Researcher: The target is the cellulose biosynthesis protein BcsD from Algiphilus: MNDATLKYLEGLPRDAAAASTLRALCGVLRDFGDSEQLRSLAYEAGRKLAEERPLGECADLAAFAEAADRSFRESGWGTLRAEADSEAVDFWHGAPPLAAWFGADHGEWCCGLFEGVLAEWLRQMGAGEMLAVRHVSEDGATDEVAVTLRYRFAHRTKLRVAQGSRA

The starting nanobody, numbered sequentially rather than by an antibody scheme, is: QVQLQESGGGLVQAGGSLRLSCAASGTTIWLYTVGWYRQAPGKEREFVATINTDGITNYADSVKGRFTISRDNAKNTVYLQMNSLKPEDTAVYYCAVRFGSFSTRYYWGQGTQVTVSS

Structure prediction before any mutation:
């Protein structure tokens, strides 16, 4: 098979078909379960994706963030940056594919997917069980031109205090 | 560019107490497993205590029950409380950190002298 044929096959709208299939499946599942159950399913799927794509050894947070960002870009998952303080690390997820995969009105539960990816990579780096990753809703208006999501990595008790959610 | 600064060393009589501090800059300490190690003159550096990211602690048998490691994330500082000190605890005490459990790269402080007189 020549390179031109391979590029044509790679250019087929495979992602669009997969996204519409996922939307249909998730639409049916929402009729049977609540958003917490769907979030748990997405989270476990994200963990499995990260198990298949280990980052390797990272000497510090900067190395972790760089490796994770590279894996995100290579997988078509968008971009990732990290910022840390004394209580938390915030991961800023640019251009997330969630609307394309799950629909524009997908709801909070689908954020579980990348919560799971990040949680598993951090576990591989040695994060303990008292630490968790959770999407943080932003105040104010959303800008549809460039969607950016924030996932907070912190001690479980800090996440409940900050967001009223349990990780 | 993790930087560690130990403090709190000094001279103390046997049976006394001392608290060592390890202040970190250039990163957030709670992301790391933090350890205390010590080296007496003419001896190899030996493990004293660790605290991991979950807050689980481990101690060398020689200090168990006498030493306590703790962490204050707001101050970005790890402590070693040393009670019932013995002359054999005399050493330079080093703070060390590594990212999570997988990294083999340690960042070391400069050390602080502890001297226990009989």
């Amino acid at each position: 098979m020549n390179d031109a044929t391979l590029k044509y096959l790679e250019g087929l709208p495979r992602d669009a078909a997969a996204a519409s299939t996922l939307r249909a499946l998730c639409g049916v599942l929402r009729d049977f379960g609540d958003s917490e159950q769907l979030r748990s399913l997405a989270y476990e799927a994200g963990r499995k994706l990260a198990e298949e794509r280990p980052l390797g050894e990272c000497a510090d947070l900067a190395a972790f963030a760089e490796a994770a960002d590279r894996s995100f870009r290579e997988s078509g998952w968008g971009t990732l940056r990290a910022e840390a303080d004394s209580e938390a690390v915030d991961f800023w997820h640019g251009a997330p594919p969630l609307a394309a995969w799950f629909g524009a009105d997908h709801g909070e539960w689908c954020c579980g997917l990348f919560e799971g990816v990040l949680a598993e990579w951090l576990r591989q780096m040695g994060a303990g069980e008292m630490l968790a990753v959770r999407h943080v809703s932003e105040d104010g208006a959303t800008d549809e031109v460039a969607v950016t999501l924030r996932y907070r990595f912190a001690h479980r008790t800090k996440l409940r205090v900050a967001q009223g959610s349990r990780a | 560019q993790v930087q560690l600064q130990e403090s709190g060393g000094g001279l103390v009589q046997a049976g006394g107490s001392l608290r060592l501090s390890c202040a970190a800059s250039g990163t957030t300490i709670w992301l790391y497993t933090v350890g205390w190690y010590r080296q007496a003159p003419g001896k190899e550096r030996e493990f004293v205590a660790t605290i991991n990211t979950d807050g689980i602690t481990n101690y060398a048998d020689s200090v168990k029950g006498r030493f306590t490691i703790s962490r204050d994330n707001a101050k970005n500082t790890v402590y070693l409380q040393m009670n019932s000190l013995k002359p054999e605890d005399t050493a330079v005490y080093y703070c060390a950190v590594r990212f999570g459990s997988f990294s083999t790269r340690y960042y070391w402080g400069q050390g602080t002298q502890v001297t226990v007189s009989s």

Modeller: Every structure and outcome here is predicted, not measured.

Researcher: What does F99Y+Y107N do in the binder's CDR3?

Modeller: It scores below the starting design, which remains our reference. One ring gains a hydroxyl and another gives way to a small amide, but neither design has a reliable placement on the target, so contacts cannot explain the drop.

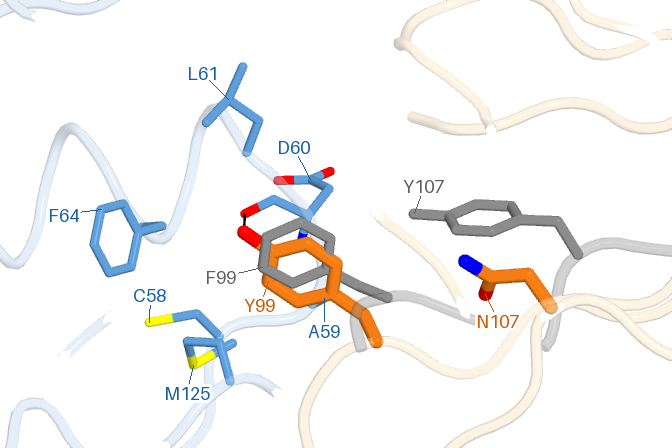
F99Y+Y107N near target residues Cys58 to Leu61, Phe64 and Met125, with old side chains gray, new ones orange and the target's residues blue. Dashes in these pictures mark polar contacts in a single prediction; the text counts only contacts that most of the models share.

Researcher: And T53R, in CDR2?

Modeller: It is predicted to impair binding. A short polar side chain becomes long and positive, but the binding mode stays uncertain, and so does the cause.

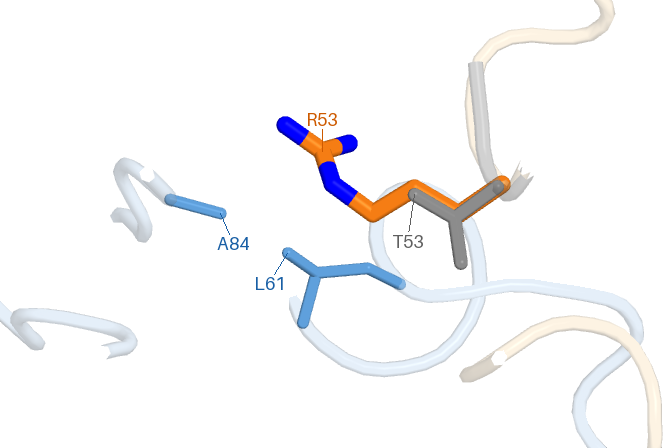
T53R with target Leu61 and Ala84, the old binder laid onto the new pose.

Researcher: What about T28Y, in CDR1?

Modeller: This mutant scores far above the reference and replaces it. The binder now adopts a well-defined position, with its Tyr28 lying against target Ala84, Asp85 and Ser86, where a strand runs into a loop. The broad ring probably offers a contact surface that threonine cannot.

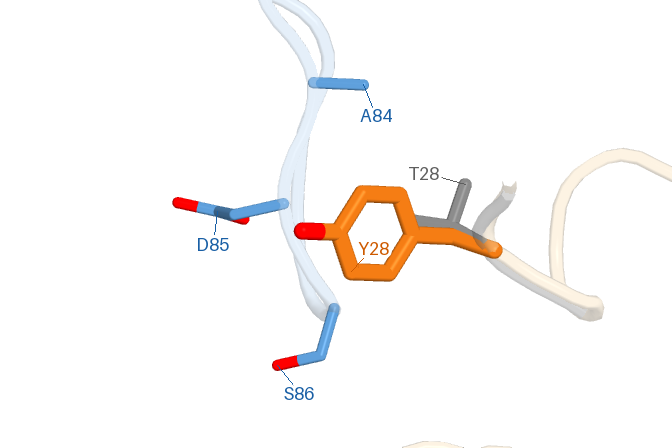
T28Y beside target Ala84, Asp85 and Ser86.

Researcher: From there, how does Y28F+D54H fare?

Modeller: It scores far below the reference, and the placement becomes uncertain again. The binder's Asp54, in CDR2, had touched target Gly128 and Met130 and hydrogen-bonded to the backbone of Glu129 and Met130. The mutant removes both that carboxylate and the binder's Tyr28 hydroxyl, so either loss could be responsible.

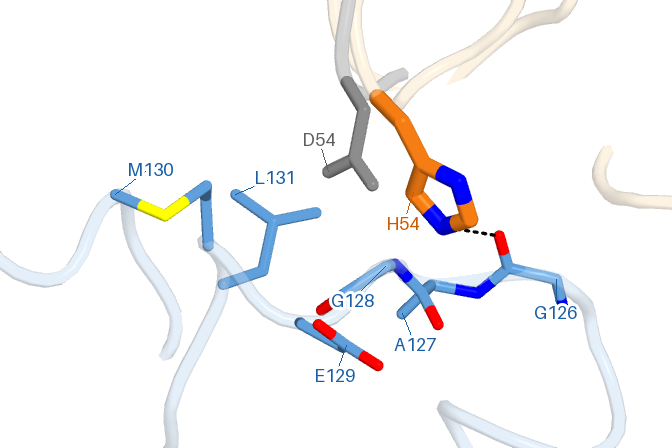
D54H alongside target residues Gly126 to Leu131.

Researcher: What happens with D54K alone?

Modeller: Predicted binding is severely impaired, again with no dependable pose. Aspartate can accept hydrogen bonds from the backbone NH groups of that target loop. Lysine's longer, positive side chain cannot, which plausibly removes an anchor.

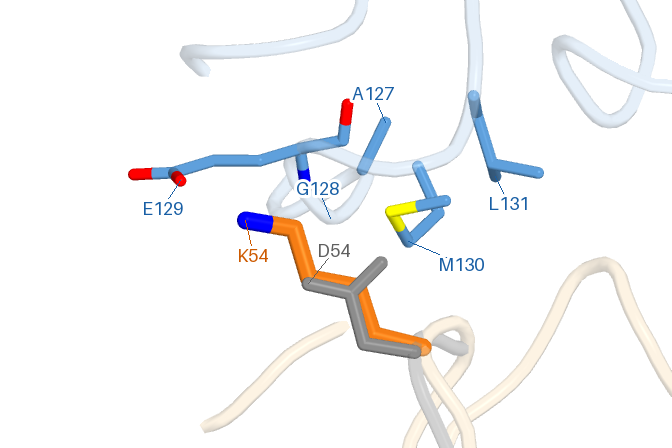
D54K laid onto the earlier design's pose, with target residues Ala127 to Leu131.

Researcher: And R105H, in CDR3?

Modeller: It is predicted to improve binding greatly, and joins T28Y in the reference. The binder's Arg105 only rested against target Ala59. His105 keeps that contact and adds a hydrogen bond from its own backbone to target Glu57. Nearby, the binder's Phe102 gains contact and a backbone-to-backbone hydrogen bond with target Met125. Since the new bonds use the binder's main chain, the shorter residue may help by letting CDR3 settle more closely.

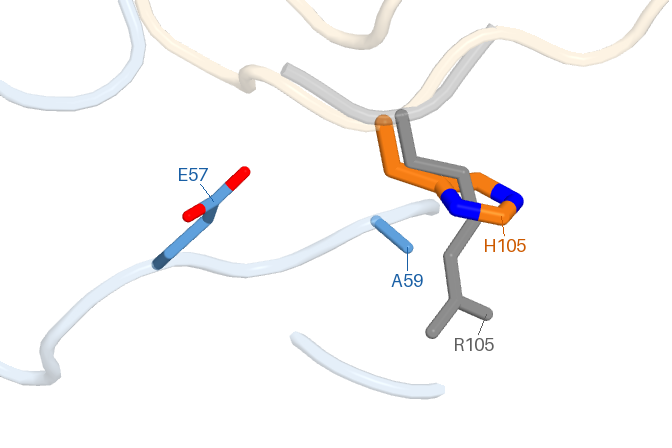
R105H with target Glu57 and Ala59.

Researcher: How about Y28H+D54Y?

Modeller: That scores far below the reference. The binder's His28 bonds to the backbone of target Ala84 but no longer reaches Ser86. Its Tyr54 keeps the hydrogen bond to target Glu129 and loses the one to Met130. Binder residues Trp30, Leu31 and Thr53 also lose interactions with target Leu131, Phe153 and Gly128, respectively. Bulky tyrosine may displace its neighbours, though the substitutions' effects cannot be separated.

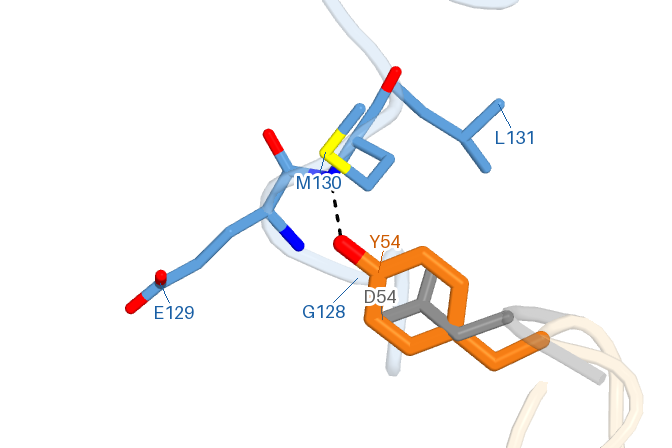
D54Y with target residues Gly128 to Leu131.

Researcher: What does Y28S+W30F do to CDR1?

Modeller: The pair is predicted to impair binding. The binder's Ser28 trades the ring's packing for a hydrogen bond to the backbone of target Asp85. Its Phe30 still meets target Ser86 to Val89, Leu131 and Phe153, but lacks tryptophan's ring NH and its bonds to the Asp85 and Ser86 backbone. Elsewhere, binder Tyr32 gains a bond to target Leu61, while binder His105 loses its bond to target Glu57.

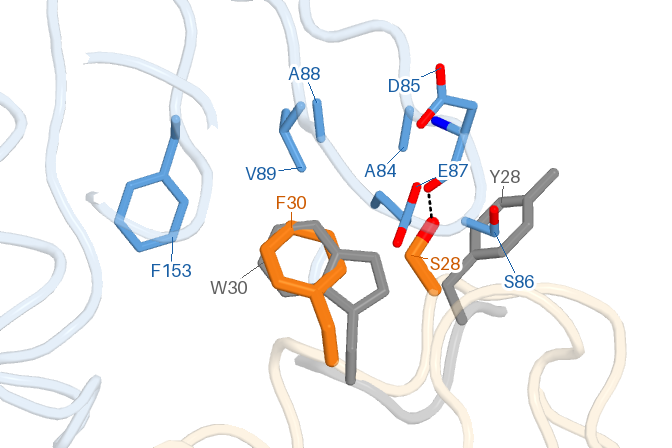
Y28S+W30F with target residues Ala84 to Val89 and Phe153.

Researcher: And Y28G+F99W?

Modeller: This mutant scores far below the reference and cannot be placed reliably. The binder's Phe99 had nestled against target Cys58, Ala59, Asp60, Leu61, Phe64 and Met125, a largely hydrophobic patch. Tryptophan may be too large there, or removing the binder's Tyr28 side chain may be enough to unsettle the complex.

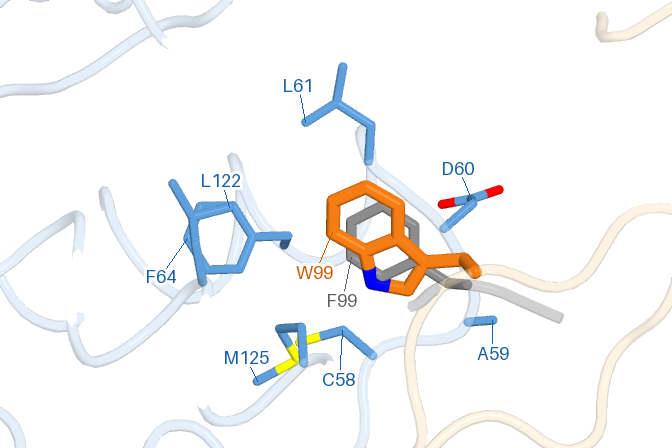
F99W with target residues Cys58 to Leu61, Phe64, Leu122 and Met125.

Researcher: What about F99N+T104S?

Modeller: It is expected to impair binding sharply. The binder's small, polar Asn99 only grazes that patch, losing target Leu61 and Phe64 entirely. Its Thr104 had held target Glu57 through backbone and side-chain hydrogen bonds, whereas Ser104 makes no lasting contact. Binder His105 also loses its bond to that glutamate. Both substitutions may contribute.

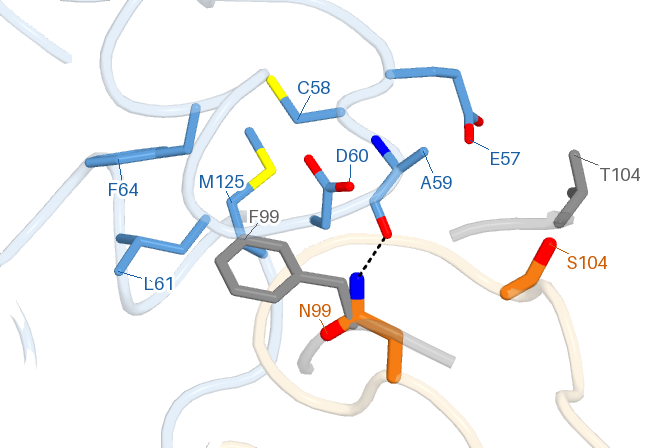
F99N+T104S with target residues Glu57 to Leu61, Phe64 and Met125.

Researcher: How does F99I do by itself?

Modeller: It scores far below the reference. Of the whole target patch, isoleucine retains only Ala59. The binder's Ser101 and Thr104 lose backbone bonds to target Met125 and Glu57, and new contacts elsewhere do not compensate. Hydrophobicity alone seems insufficient: the site apparently needs the reach and flat shape of a phenyl ring.

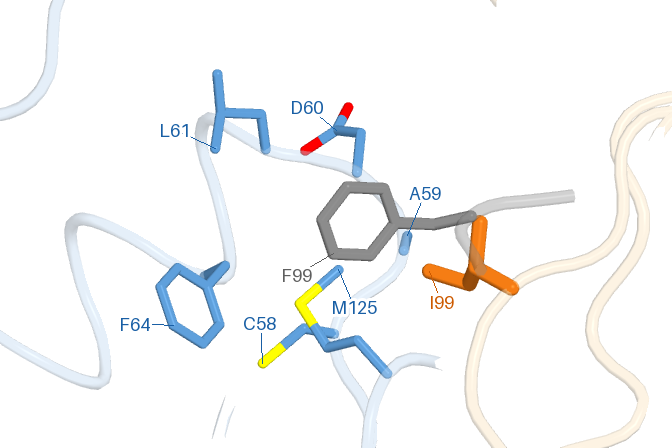
F99I with target residues Cys58 to Leu61, Phe64 and Met125.

Researcher: And W30F on its own?

Modeller: It scores about level with the reference, which keeps Trp30. The smaller ring stays against target Ser86 to Ala88, but loses the hydrogen bonds and contact with Val89, Leu131 and Phe153. The contacts do not explain why that costs so little. The result does suggest that Y28S, alone or in combination, drove the drop in Y28S+W30F.

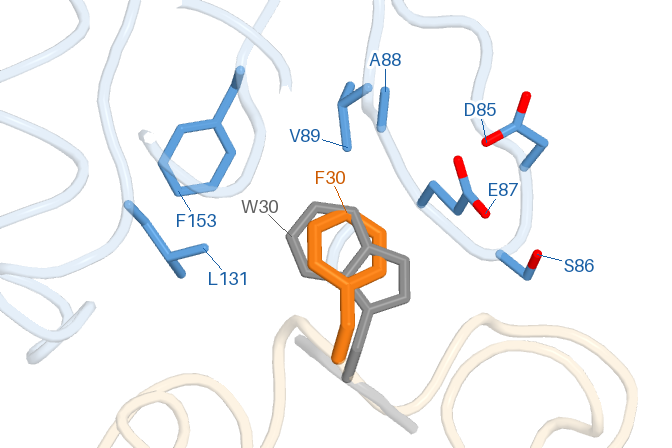
W30F with target residues Asp85 to Val89, Leu131 and Phe153.

Researcher: What is the effect of T104G?

Modeller: Binding is predicted to be impaired. Glycine merely brushes target Glu57, without threonine's hydrogen bonds. The backbone bond from binder Phe102 to target Met125 also goes, while one from binder Gly100 appears. Threonine's hydroxyl suits the carboxylate, and its branched side chain may steady the loop.

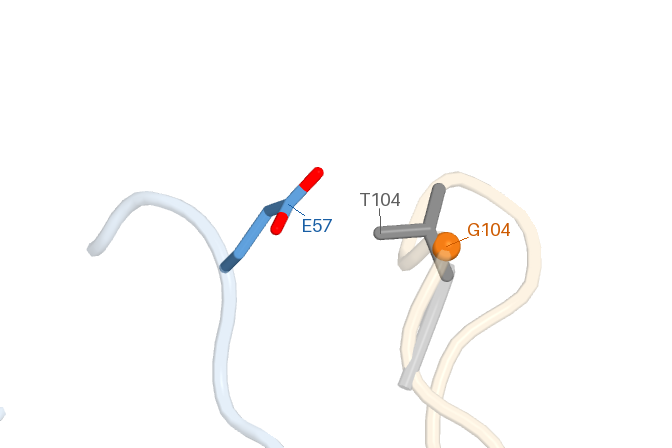
T104G beside target Glu57.

Researcher: How about D54S+F102G?

Modeller: It scores below the reference. The binder's Ser54 only skims target Gly128 and Glu129, perhaps too short to make aspartate's bonds. Its Gly102 gives up phenylalanine's contacts with target Gln124 to Gly126, including the backbone bond to Met125. Either change could account for the decline.

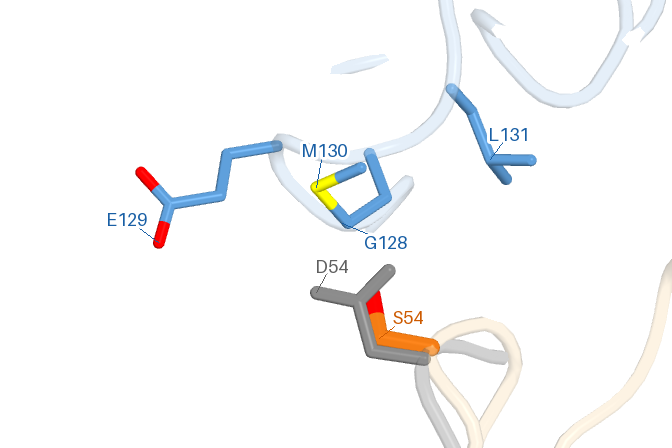
D54S with target residues Gly128 to Leu131.

Researcher: And G100L+F102Y?

Modeller: This pair scores far above the reference and is carried forward. The binder's Gly100 hardly engaged the target, whereas Leu100 fits against target Leu122, Met125, Gly126, Ala127 and Phe153. Binder Tyr102 keeps the backbone bond to target Met125 but drops the Gln124 contact. The binder's Trp30 and Thr53 also pick up target Ala154 and Leu131, respectively. Leucine covering hydrophobic surface is a plausible cause, although neither substitution appears alone.

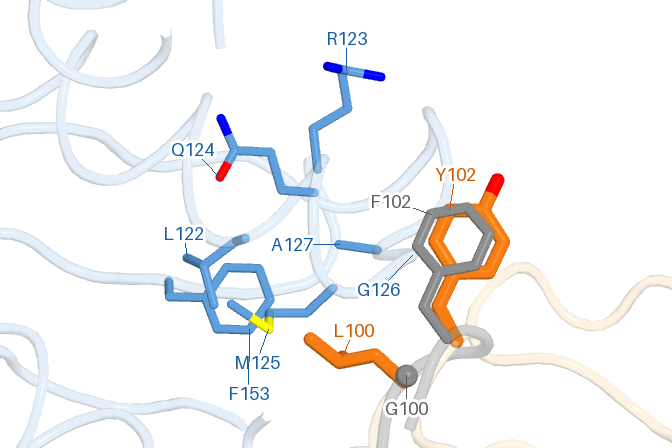
G100L+F102Y with target residues Leu122 to Ala127 and Phe153.

Researcher: What does Y102V do?

Modeller: Predicted binding is essentially unchanged, and the reference keeps Tyr102. Valine makes the same backbone bond to target Met125 and likewise touches Met125 and Gly126, so an aromatic ring seems dispensable here.

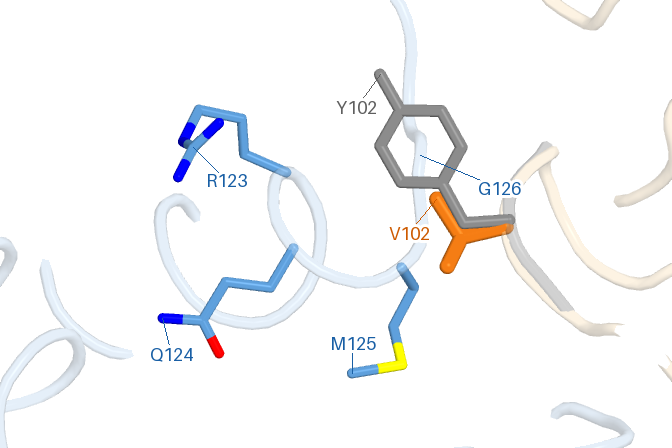
Y102V with target residues Arg123 to Gly126.

Researcher: Which design comes out best overall?

Modeller: The one carrying T28Y+G100L+F102Y+R105H, which scores far above the start and has a confidently predicted interface: QVQLQESGGGLVQAGGSLRLSCAASGTYIWLYTVGWYRQAPGKEREFVATINTDGITNYADSVKGRFTISRDNAKNTVYLQMNSLKPEDTAVYYCAVRFLSYSTHYYWGQGTQVTVSS

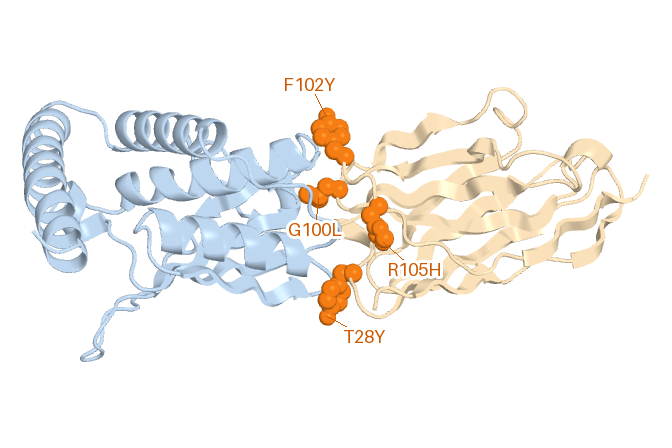
The final complex, with the target pale blue, the binder pale orange and side chains that differ from the start as orange spheres.

Researcher: So what does this target want from a binder?

Modeller: The predictions favor hydrophobic packing flanked by hydrogen bonds, many to the target's backbone. In CDR3, that means Phe99 against target Leu61, Phe64 and Met125, and probably Leu100 against target Leu122 and Phe153. The binder's Thr104 and His105 hold target Glu57, while the backbone of its residues 101 and 102 pairs with target Met125. In the other loops, they favor Tyr28 over target Ala84 to Ser86, and Asp54 as a compact acceptor for the backbone of target Glu129 and Met130.

The binder tolerates phenylalanine at position 30 and valine at 102. The predictions argue against isoleucine at 99, lysine at 54, glycine at 104, and returning to threonine at 28 or arginine at 105. Other replacements of its Tyr28, Asp54 and Phe99 also look unfavorable, though that evidence comes only from paired substitutions.